A phenylalanine on a helix, with a tyrosine beside it and aliphatic side chains nearby, marked the site on the target, a YlbF family regulator from Halanaerobium. Glutamates and glutamines bordered this hydrophobic patch.

Target sequence: MSKISEKAQELGQLLINSEEYLKMEKAEESLENDEKAVEMLNNFEEKQQEFANDRSNQELRTELQSLQKEMLKNDKINNYFQTQQQFGKLMDTINHEISHILNPDQGCCSSDEGCCS

Starting nanobody (VHH) sequence: QVQLVESGGGLVQVGGSLRLSCVVSGSTRRFLDPGWYRQAPGKRREMVADINFLGNTDYAGSVKGRFTISRDNAKKTSYLQMNNVKPEDTGVYYCRLGSPLPYWGQGTQVTVSS

Backbone model:
Amino acid sequence: MSKISEKAQELGQLLINSEEYLKMEKAEESLENDEKAVEMLNNFEEKQQEFANDRSNQELRTELQSLQKEMLKNDKINNYFQTQQQFGKLMDTINHEISHILNPDQGCCSSDEGCCS
Amino acid sequence: QVQLVESGGGLVQVGGSLRLSCVVSGSTRRFLDPGWYRQAPGKRREMVADINFLGNTDYAGSVKGRFTISRDNAKKTSYLQMNNVKPEDTGVYYCRLGSPLPYWGQGTQVTVSS
């Protein structure tokens, strides 16, 4: 096993044991077990699929925006979204650290896609 | 172990339509935040479309109004509807999940012919 592979595995273990990851996992489980929250998400997905079939429908677009606001008022939905964003921020930090080392003069984003030269 | 499998690629005429699918299998999250990326020959991989947990979509300017991302969490599937395709849409299209680590599919070739 290469030293790079060994370090990657160590990082993976740190990530799955991180506070951010564990909070996200717990929030997802809490959301899954809340029937009202799941029903709200299912209704949103159904309406979103209807909108995908009729993208010119302004009434559907307005309804989706309203449902989205209502979903954010649900504690389980909002909490999961927030934990998801916090874990995403941790991953962004890791990517920035690696990208900075690989491209010290660029100052470009760490993404593999669409990044400037 | 998570696997992403794209399908629906192929040859399409300029102005035509194509629908790409990405099926996610293995131990995954219930709620998916999929994305679609593409890579043309000699270019970097670029974002095409994303959809987040709340259903907000984001598109590359070059495809906005022509492409539509959607998902079906019950089927663990994401879709990219490509309408009014142009020669510059030619490339390998990759399905992506961004959490906990980026998962990528193997890619599906889309070739737009005149």
């Amino acid at each position: 096993m290469s030293k790079i592979s060994e370090k990657a595995q160590e990082l993976g273990q740190l990530l799955i044991n991180s506070e951010e990851y564990l909070k996200m996992e717990k929030a997802e489980e809490s959301l899954e077990n809340d029937e009202k929250a799941v029903e709200m998400l299912n209704n949103f997905e159904e309406k979103q699929q209807e909108f995908a079939n009729d993208r010119s429908n302004q009434e559907l677009r307005t309804e989706l925006q309203s449902l989205q606001k209502e979903m954010l008022k649900n504690d389980k939905i909002n909490n999961y979204f927030q934990t998801q964003q916090q874990f995403g921020k941790l991953m962004d930090t890791i990517n920035h650290e690696i990208s900075h080392i690989l491209n010290p003069d660029q100052g470009c984003c760490s993404s593999d896609e669409g990044c400037c030269s | 172990q998570v696997q992403l499998v794209e399908s629906g690629g192929g040859l399409v005429q300029v102005g035509g339509s194509l629908r790409l699918s990405c099926v996610v299998s293995g131990s995954t999250r219930r709620f998916l935040d999929p994305g679609w990326y593409r890579q043309a020959p000699g270019k970097r991989r670029e974002m095409v479309a994303d959809i987040n947990f709340l259903g907000n979509t984001d598109y590359a300017g070059s495809v906005k109004g022509r492409f539509t991302i959607s998902r079906d969490n019950a089927k663990k599937t994401s879709y990219l509807q490509m309408n009014n395709v142009k020669p510059e849409d030619t490339g390998v299209y990759y399905c992506r999940l961004g959490s906990p680590l980026p998962y990528w599919g193997q890619g599906t070739q889309v070739t737009v012919s005149s």

All structures and outcomes were computed predictions, and binding was never measured. Residues were numbered sequentially along each chain, not by an antibody scheme. The nanobody met the target through its binding loops (CDR1, CDR2 and CDR3) and part of its framework. Each trial mutated the parent sequence, meaning the best nanobody so far, and mutations were carried forward only where stated.

## Trial 1: p.Arg30Pro, p.Leu54Ile

Arg30 in CDR1 lay against target Glu32, with a backbone hydrogen bond to Glu28. Leu54 in CDR2 contacted target Leu72 and Phe81, with a backbone hydrogen bond to Gln68. Predicted binding was greatly reduced. The variant could not be placed reliably, so its contacts offered no explanation.

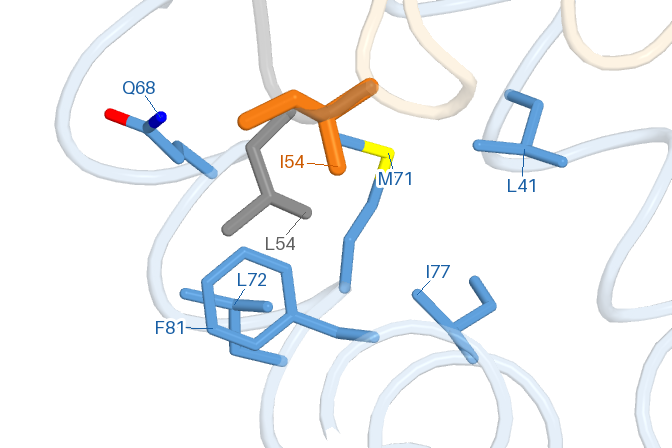
Close-up of p.Leu54Ile, with the old side chain gray, the new one orange and target residues, including Gln68, Leu72 and Phe81, blue. Only one of the repeated predictions is pictured each time, with dashes for its possible hydrogen bonds; the description keeps to bonds found in a majority of the models.

## Trial 2: p.Arg29Gly, p.Phe53Ile

Arg29 in CDR1 formed salt bridges with target Glu25 and Glu28, touched Met24 and hydrogen-bonded to Tyr80. Phe53 in CDR2 sat among target Leu31, Leu41, Ile77, Tyr80 and Phe81. The variant was predicted to bind far worse and had no dependable pose. Losing the complementary charge, the patch-covering ring or both was the likely cause.

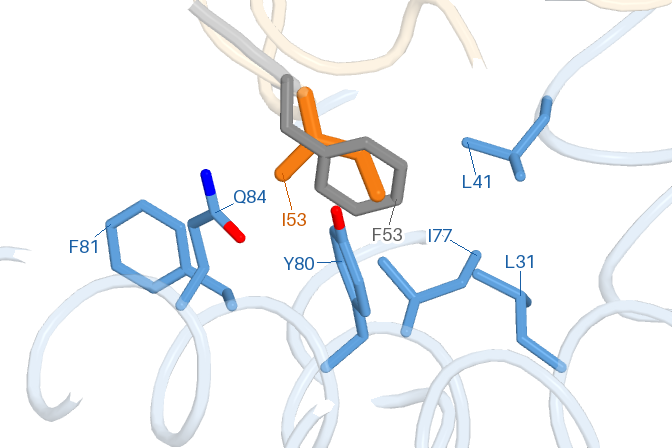
The p.Phe53Ile mutation among target Leu31, Leu41, Tyr80 and Phe81.

## Trial 3: p.Phe53Tyr, p.Pro100Ile

Phe53 occupied the hydrophobic patch, while Pro100 in CDR3 rested on target Phe87. This pair underperformed severely in silico, leaving the binding mode uncertain. A tyrosine hydroxyl may have been costly to bury among nonpolar residues, although its effect was not isolated.

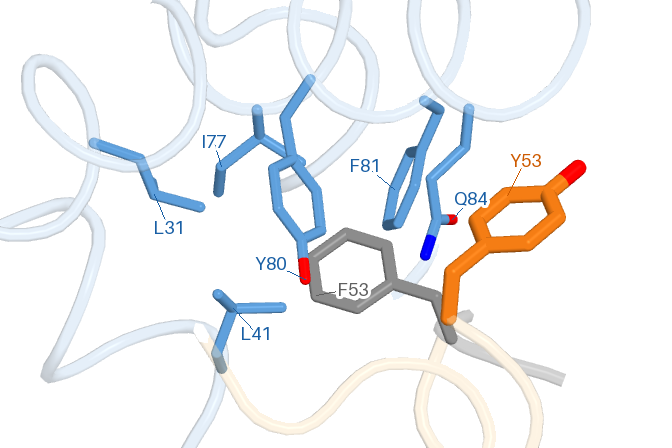
The p.Phe53Tyr mutation near target Leu41, Ile77, Tyr80 and Phe81.

## Trial 4: p.Arg29Glu, p.Leu54Ala

Arg29 paired with target Glu25 and Glu28, and Leu54 covered target Leu72 and Phe81. Predicted binding was much weaker, and no credible complex emerged. Glutamate was probably repelled by the acidic helix, and alanine may have left a cavity.

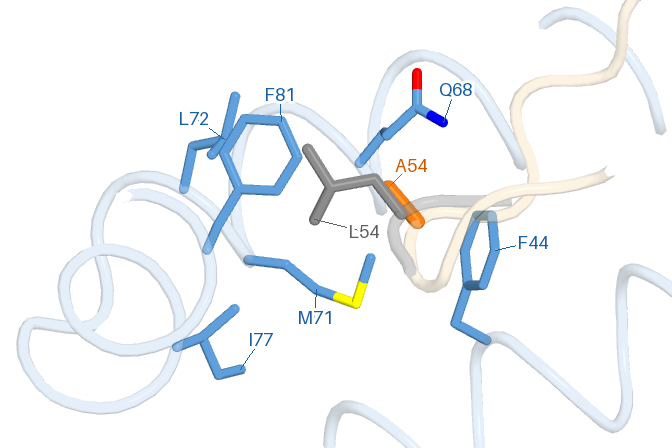
The p.Leu54Ala mutation, overlaid on the earlier pose, near target Gln68, Leu72 and Phe81.

## Trial 5: p.Arg29Leu, p.Tyr59Asp

Arg29 engaged the target's acidic helix, whereas Tyr59 in CDR2 only grazed target Arg55. Predicted binding was reduced. Neither new residue held a stable contact, and the nanobody shifted: its Arg30 left target Glu28 and Glu32 for Asn42 and Glu45, its Phe31 gained a backbone hydrogen bond to target Tyr80, and its Phe53 lost target Leu31. The new interactions apparently did not repay those lost.

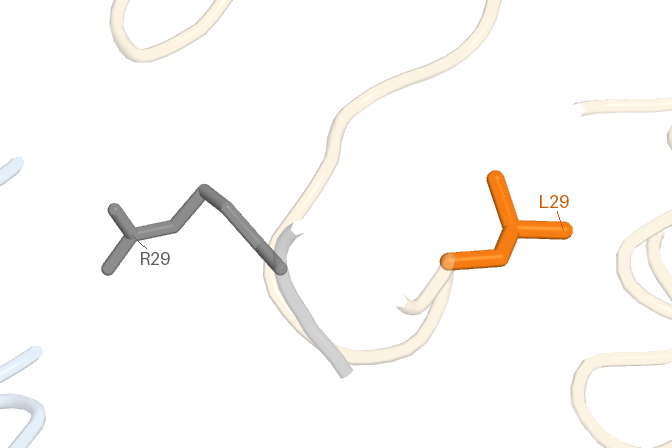
The p.Arg29Leu mutation, with the old binder overlaid on the new pose and no target residue close enough to draw.

## Trial 6: p.Asp33Tyr, p.Ile51Asn

Asp33 in CDR1 hydrogen-bonded to target Gln84, and Ile51 in CDR2 brushed target Gln48. The mutations sharply weakened predicted binding, and no reliable pose was found. Tyrosine may have crowded the interface, or polar asparagine may have unsettled the base of CDR2.

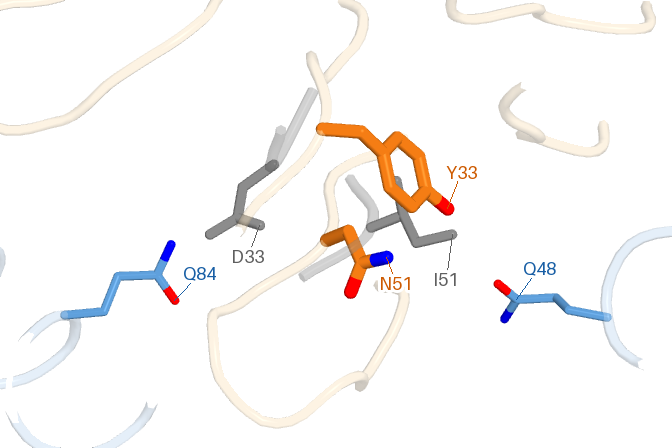
The p.Asp33Tyr and p.Ile51Asn mutations, overlaid on the earlier pose, with target Gln48 and Gln84.

## Trial 7: p.Arg29Asn, p.Tyr59Asp

Arg29 bridged to target Glu25 and Glu28, and Tyr59 scarcely reached target Arg55. The variant underperformed the parent sequence in silico. Its placement was uncertain, but short, neutral asparagine cannot form salt bridges, which plausibly contributed.

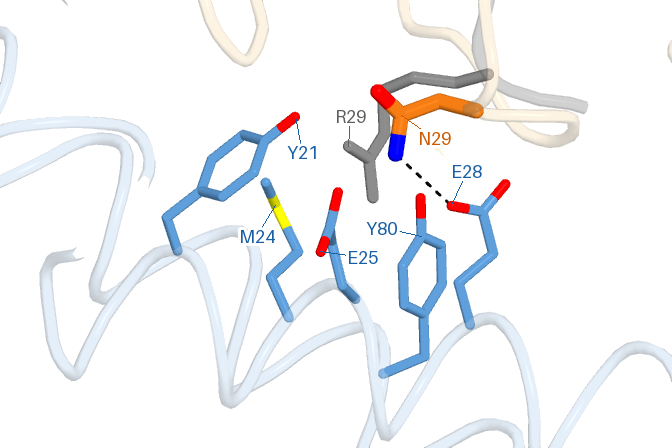
The p.Arg29Asn mutation beside target Met24, Glu25, Glu28 and Tyr80.

## Trial 8: p.Leu54Ile, p.Asn56Met, p.Pro100Tyr

Leu54 contacted target Leu72 and Phe81, Asn56 in CDR2 hydrogen-bonded to target Gln68, and Pro100 touched target Phe87. Predicted binding was greatly improved, and this variant became the parent sequence.

Ile54 kept leucine's contacts, including the backbone hydrogen bond to target Gln68. Met56 lay against target Phe81, and Tyr100 against target Gly88 and Met91. Binder Arg29 lost target Met24, and framework Phe67 its backbone bond to target Arg55. Wider nonpolar coverage probably helped, since methionine suits aromatic surfaces and a helical glycine leaves room for a ring, but no single mutation could be credited.

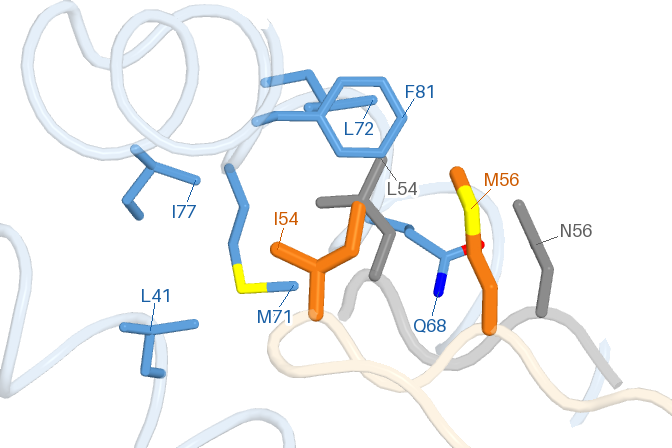
The p.Leu54Ile and p.Asn56Met mutations near target Gln68, Leu72 and Phe81.

## Trial 9: p.Arg30Tyr, p.Ile51Met, p.Tyr59His

Arg30 now touched target Glu32 and Val38, with a backbone hydrogen bond to the former. Ile51 and Tyr59 skimmed target Gln48 and Arg55, respectively. The variant was predicted to bind much worse. Tyr30 stayed on target Glu32 but bonded through the backbone to Glu28, while Met51 and His59 made no lasting contact. Binder Met56 lost target Phe81, and backbone bonds to target Gln68 and Gln49 disappeared, suggesting that CDR2 and the nearby framework had loosened.

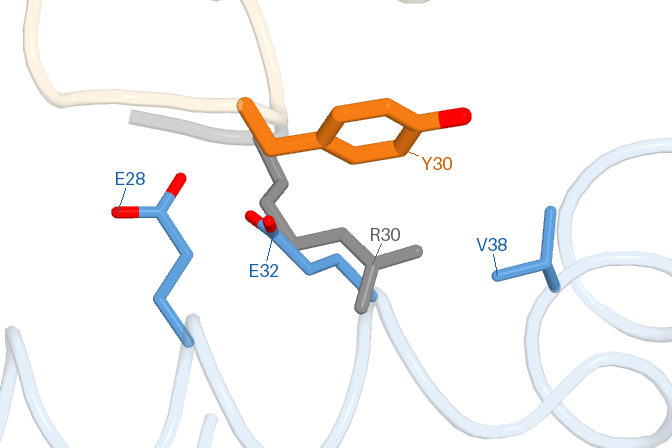
The p.Arg30Tyr mutation near target Glu28, Glu32 and Val38, with the old binder overlaid on the new pose.

## Trial 10: p.Phe53Met, p.Met56Ser

Phe53 spanned the hydrophobic patch and reached target Gln84, while Met56 covered target Phe81. A large reduction in predicted binding followed. Met53 kept part of the patch but lost target Leu31 and Leu41, and Ser56 hydrogen-bonded to target Gln68. The lost nonpolar packing probably outweighed that bond and a new contact between framework Arg71 and target Glu45.

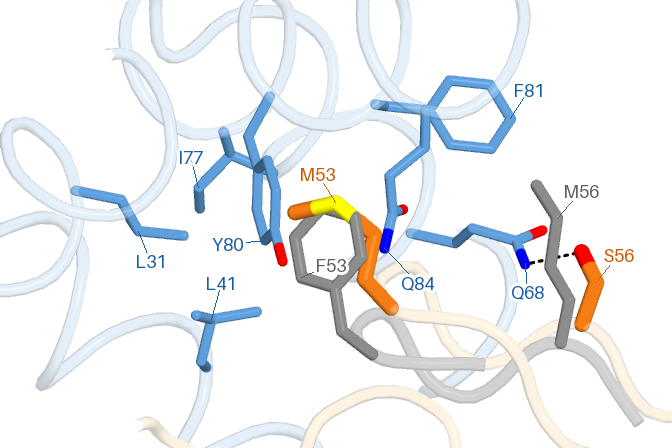
The p.Phe53Met and p.Met56Ser mutations with target Leu31, Leu41, Gln68 and Phe81.

## Trial 11: p.Arg30Tyr, p.Phe53Tyr, p.Gly55Glu

Arg30 touched target Glu32 and Val38, Phe53 filled the patch, and Gly55 in CDR2 made a backbone hydrogen bond to target Gln48. Predicted binding was far weaker, with no trustworthy pose. A hydroxyl or a carboxylate may have been hard to accommodate at the closely packed CDR2 tip.

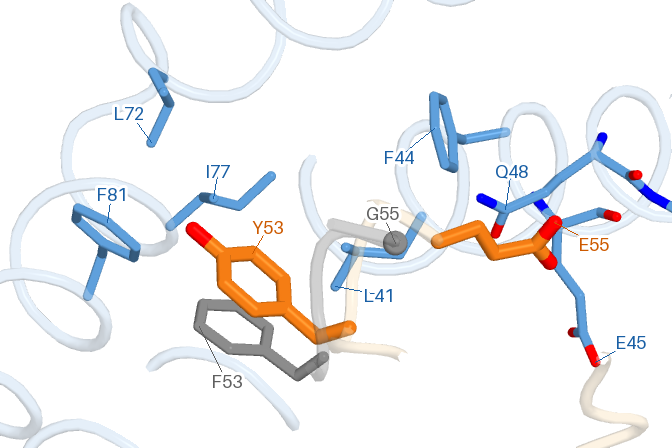
The p.Phe53Tyr and p.Gly55Glu mutations, overlaid on the earlier pose, near target Phe44, Glu45, Gln48 and Phe81.

## Trial 12: p.Phe31Leu, p.Gly55Asp

Phe31 in CDR1 lay against target Glu32, Val38 and Leu41, and Gly55 bonded to target Gln48. In silico, the variant underperformed by a wide margin. Its contacts were unresolved, but leucine offered less surface, and aspartate may have added unwelcome bulk and charge near target Glu45.

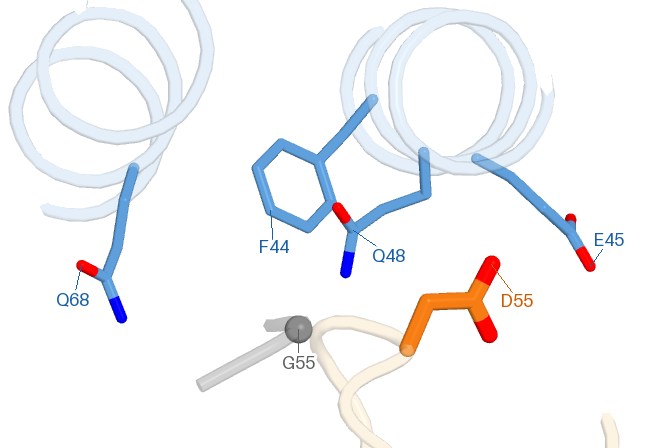
The p.Gly55Asp mutation beside target Phe44, Glu45, Gln48 and Gln68.

## Trial 13: p.Phe31Val, p.Ile54Trp

Phe31 contacted target Glu32, Val38 and Leu41, and Ile54 fitted against target Leu72 and Phe81. Predicted binding fell steeply, and the nanobody found no convincing position. Valine was possibly too small for its site, or tryptophan too large.

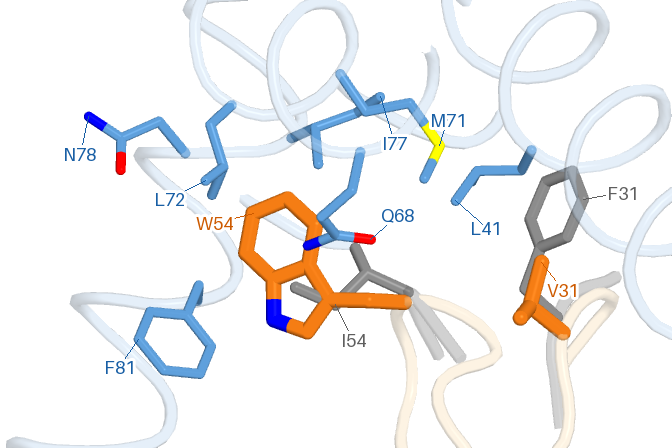
The p.Ile54Trp and p.Phe31Val mutations with target Leu41, Leu72, Ile77 and Phe81.

## Trial 14: p.Phe31Lys, p.Phe53Met, p.Ile54Met

Together, Phe31, Phe53 and Ile54 covered the nonpolar surface around target Leu41, Leu72 and Phe81. The resulting design was predicted to bind far worse and lacked a reliable pose. Exchanging rigid hydrophobic groups for flexible chains, one of them charged, probably spoiled the fit.

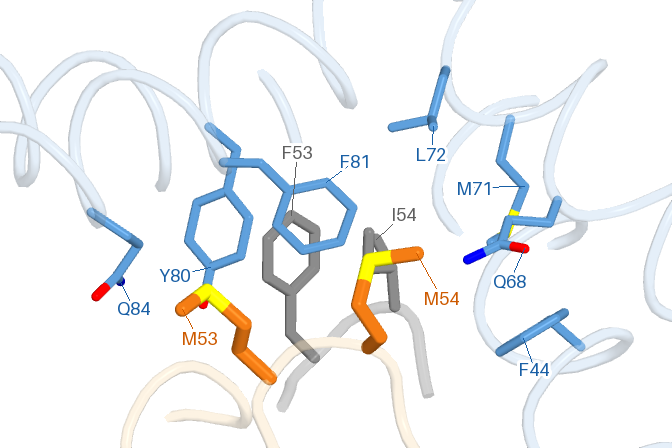
The p.Ile54Met and p.Phe53Met mutations near target Leu72, Tyr80 and Phe81.

## Trial 15: p.Arg29Lys, p.Ile54Leu

Arg29 formed a salt bridge with target Glu28, and Ile54 touched target Leu72 and Phe81. Predicted binding was greatly reduced. Lys29 only brushed target Glu28 and Glu32, and binder Phe31 lost target Glu32, whereas Leu54 kept isoleucine's contacts. The missing salt bridge was a plausible cause, although a preference for isoleucine's shape could not be excluded.

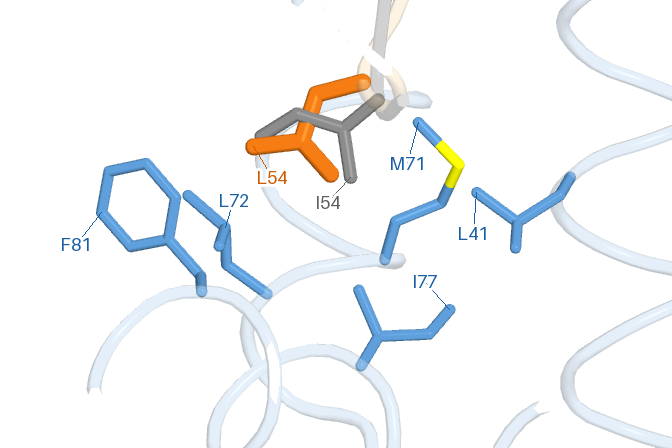
The p.Ile54Leu mutation among target Met71, Leu72, Ile77 and Phe81.

## Trial 16: p.Ile51Leu, p.Thr57Pro

Ile51 and Thr57 flanked the CDR2 tip, each in marginal contact with target Gln48. The variant underperformed heavily in silico. Both new residues still grazed that glutamine, but binder Met56 left target Phe81. Proline may have constrained the adjacent backbone, or leucine may have altered the loop's support.

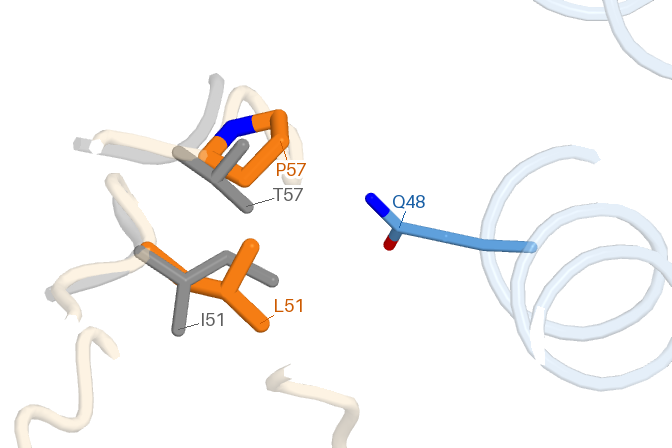
The p.Ile51Leu and p.Thr57Pro mutations with target Gln48.

## Trial 17: p.Thr28Lys, p.Met56Leu, p.Tyr100Ile

Thr28 in CDR1 skimmed target Glu32, Met56 rested on target Phe81, and Tyr100 covered target Gly88 and Met91. Predicted binding was much weaker. Lys28 remained peripheral, Leu56 moved to target Gln68, and Ile100 kept tyrosine's partners while adding target Phe87. Target Leu41 switched from binder Phe53 to Ile54, which lost its backbone bond to target Gln68, and binder Phe31 lost target Glu32. These changes suggested poorer seating of the loops.

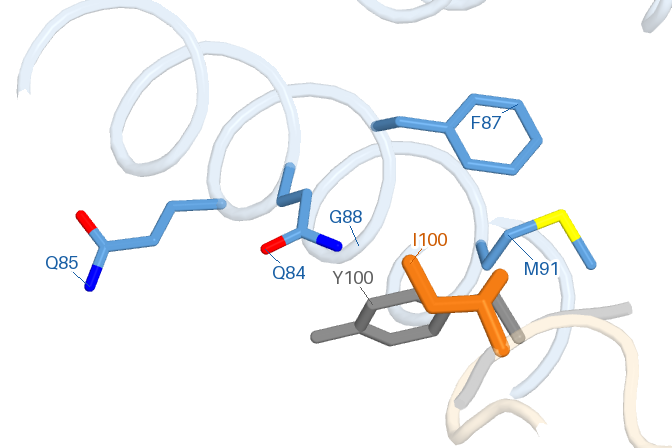
The p.Tyr100Ile mutation near target Phe87, Gly88 and Met91.

## Trial 18: p.Leu32Gln, p.Pro34Met

Neither Leu32 nor Pro34, both in CDR1, had a persistent target contact. Predicted binding was improved, and both mutations entered the parent sequence. The new residues also stayed off the target, but framework Ser70 gained contact with target Gln48 and Gln49, and framework Arg71 with target Glu45. The benefit was presumably indirect, perhaps through a change in loop shape.

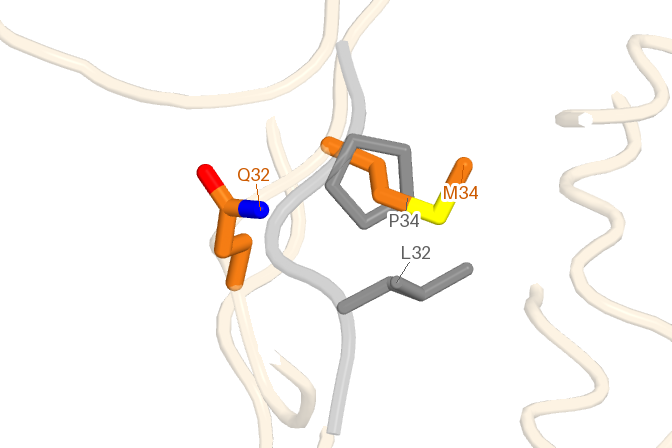
The p.Leu32Gln and p.Pro34Met mutations, with the old binder overlaid on the new pose and no target residue close enough to draw.

## Trial 19: p.Arg30Pro, p.Ser99Glu, p.Leu101Val

Arg30 now had a salt bridge with target Glu32 and a backbone hydrogen bond to Glu28, while Ser99 and Leu101 in CDR3 had no stable partners. Predicted binding was essentially unchanged, so the parent sequence was retained. Pro30 lay against both glutamates, Glu99 and Val101 remained unengaged, and binder Phe31 lost target Glu28. Proline's packing may have offset the lost polar interactions in this background.

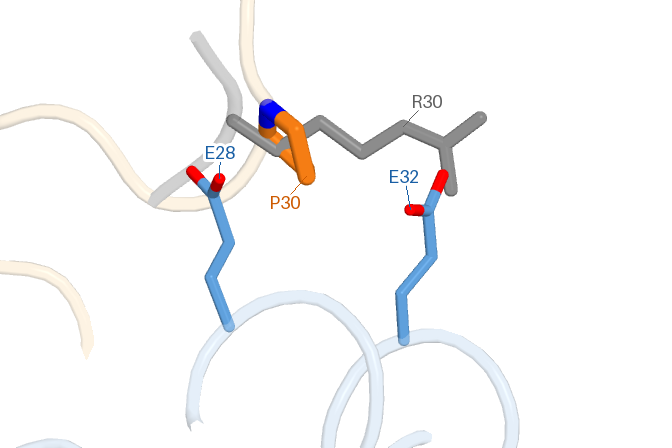
The p.Arg30Pro mutation beside target Glu28 and Glu32.

## Final design and target preferences

The best design came from trial 18 and was predicted to bind far better than the starting nanobody, with a confidently modelled interface. It carried p.Leu32Gln, p.Pro34Met, p.Leu54Ile, p.Asn56Met and p.Pro100Tyr.

Final sequence: QVQLVESGGGLVQVGGSLRLSCVVSGSTRRFQDMGWYRQAPGKRREMVADINFIGMTDYAGSVKGRFTISRDNAKKTSYLQMNNVKPEDTGVYYCRLGSYLPYWGQGTQVTVSS

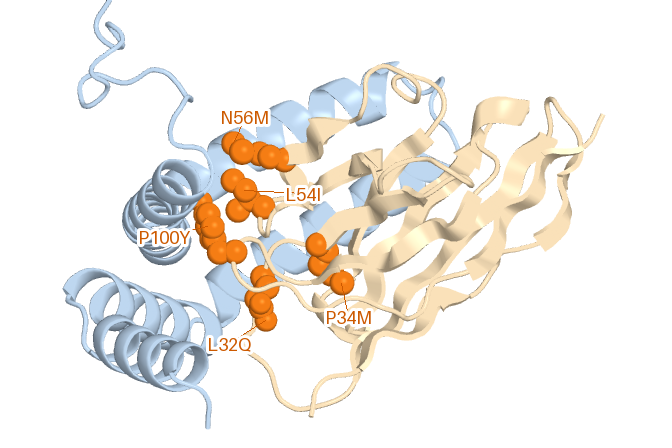
The final complex, with the target pale blue, the binder pale orange and side chains that differ from the start as orange spheres.

Because mutations always came in combination, preferences at single positions remained inferences. The predictions favored a hydrophobic core: binder Phe31 and Phe53 over target Leu31, Leu41 and Tyr80, a branched Ile54 against target Leu72 and Phe81, and Met56 against that same phenylalanine. At the edges, they favored Arg29 paired with target Glu28, Tyr100 over target Gly88 and Met91, and Gly55 for close backbone approach to target Gln48. The framework added contacts along target Glu45 to Arg55, some of which appeared with binder Gln32 and Met34. Binder positions 30, 99 and 101 tolerated one joint substitution.

The predictions disfavored combinations that replaced either core phenylalanine, put a tiny or bulky residue at binder position 54, introduced an acid at 55, replaced Met56 with serine or leucine, altered Ile51, or removed Arg29, even for lysine. Overall, they favored closely fitted nonpolar side chains on the patch, with an arginine reaching its acidic rim.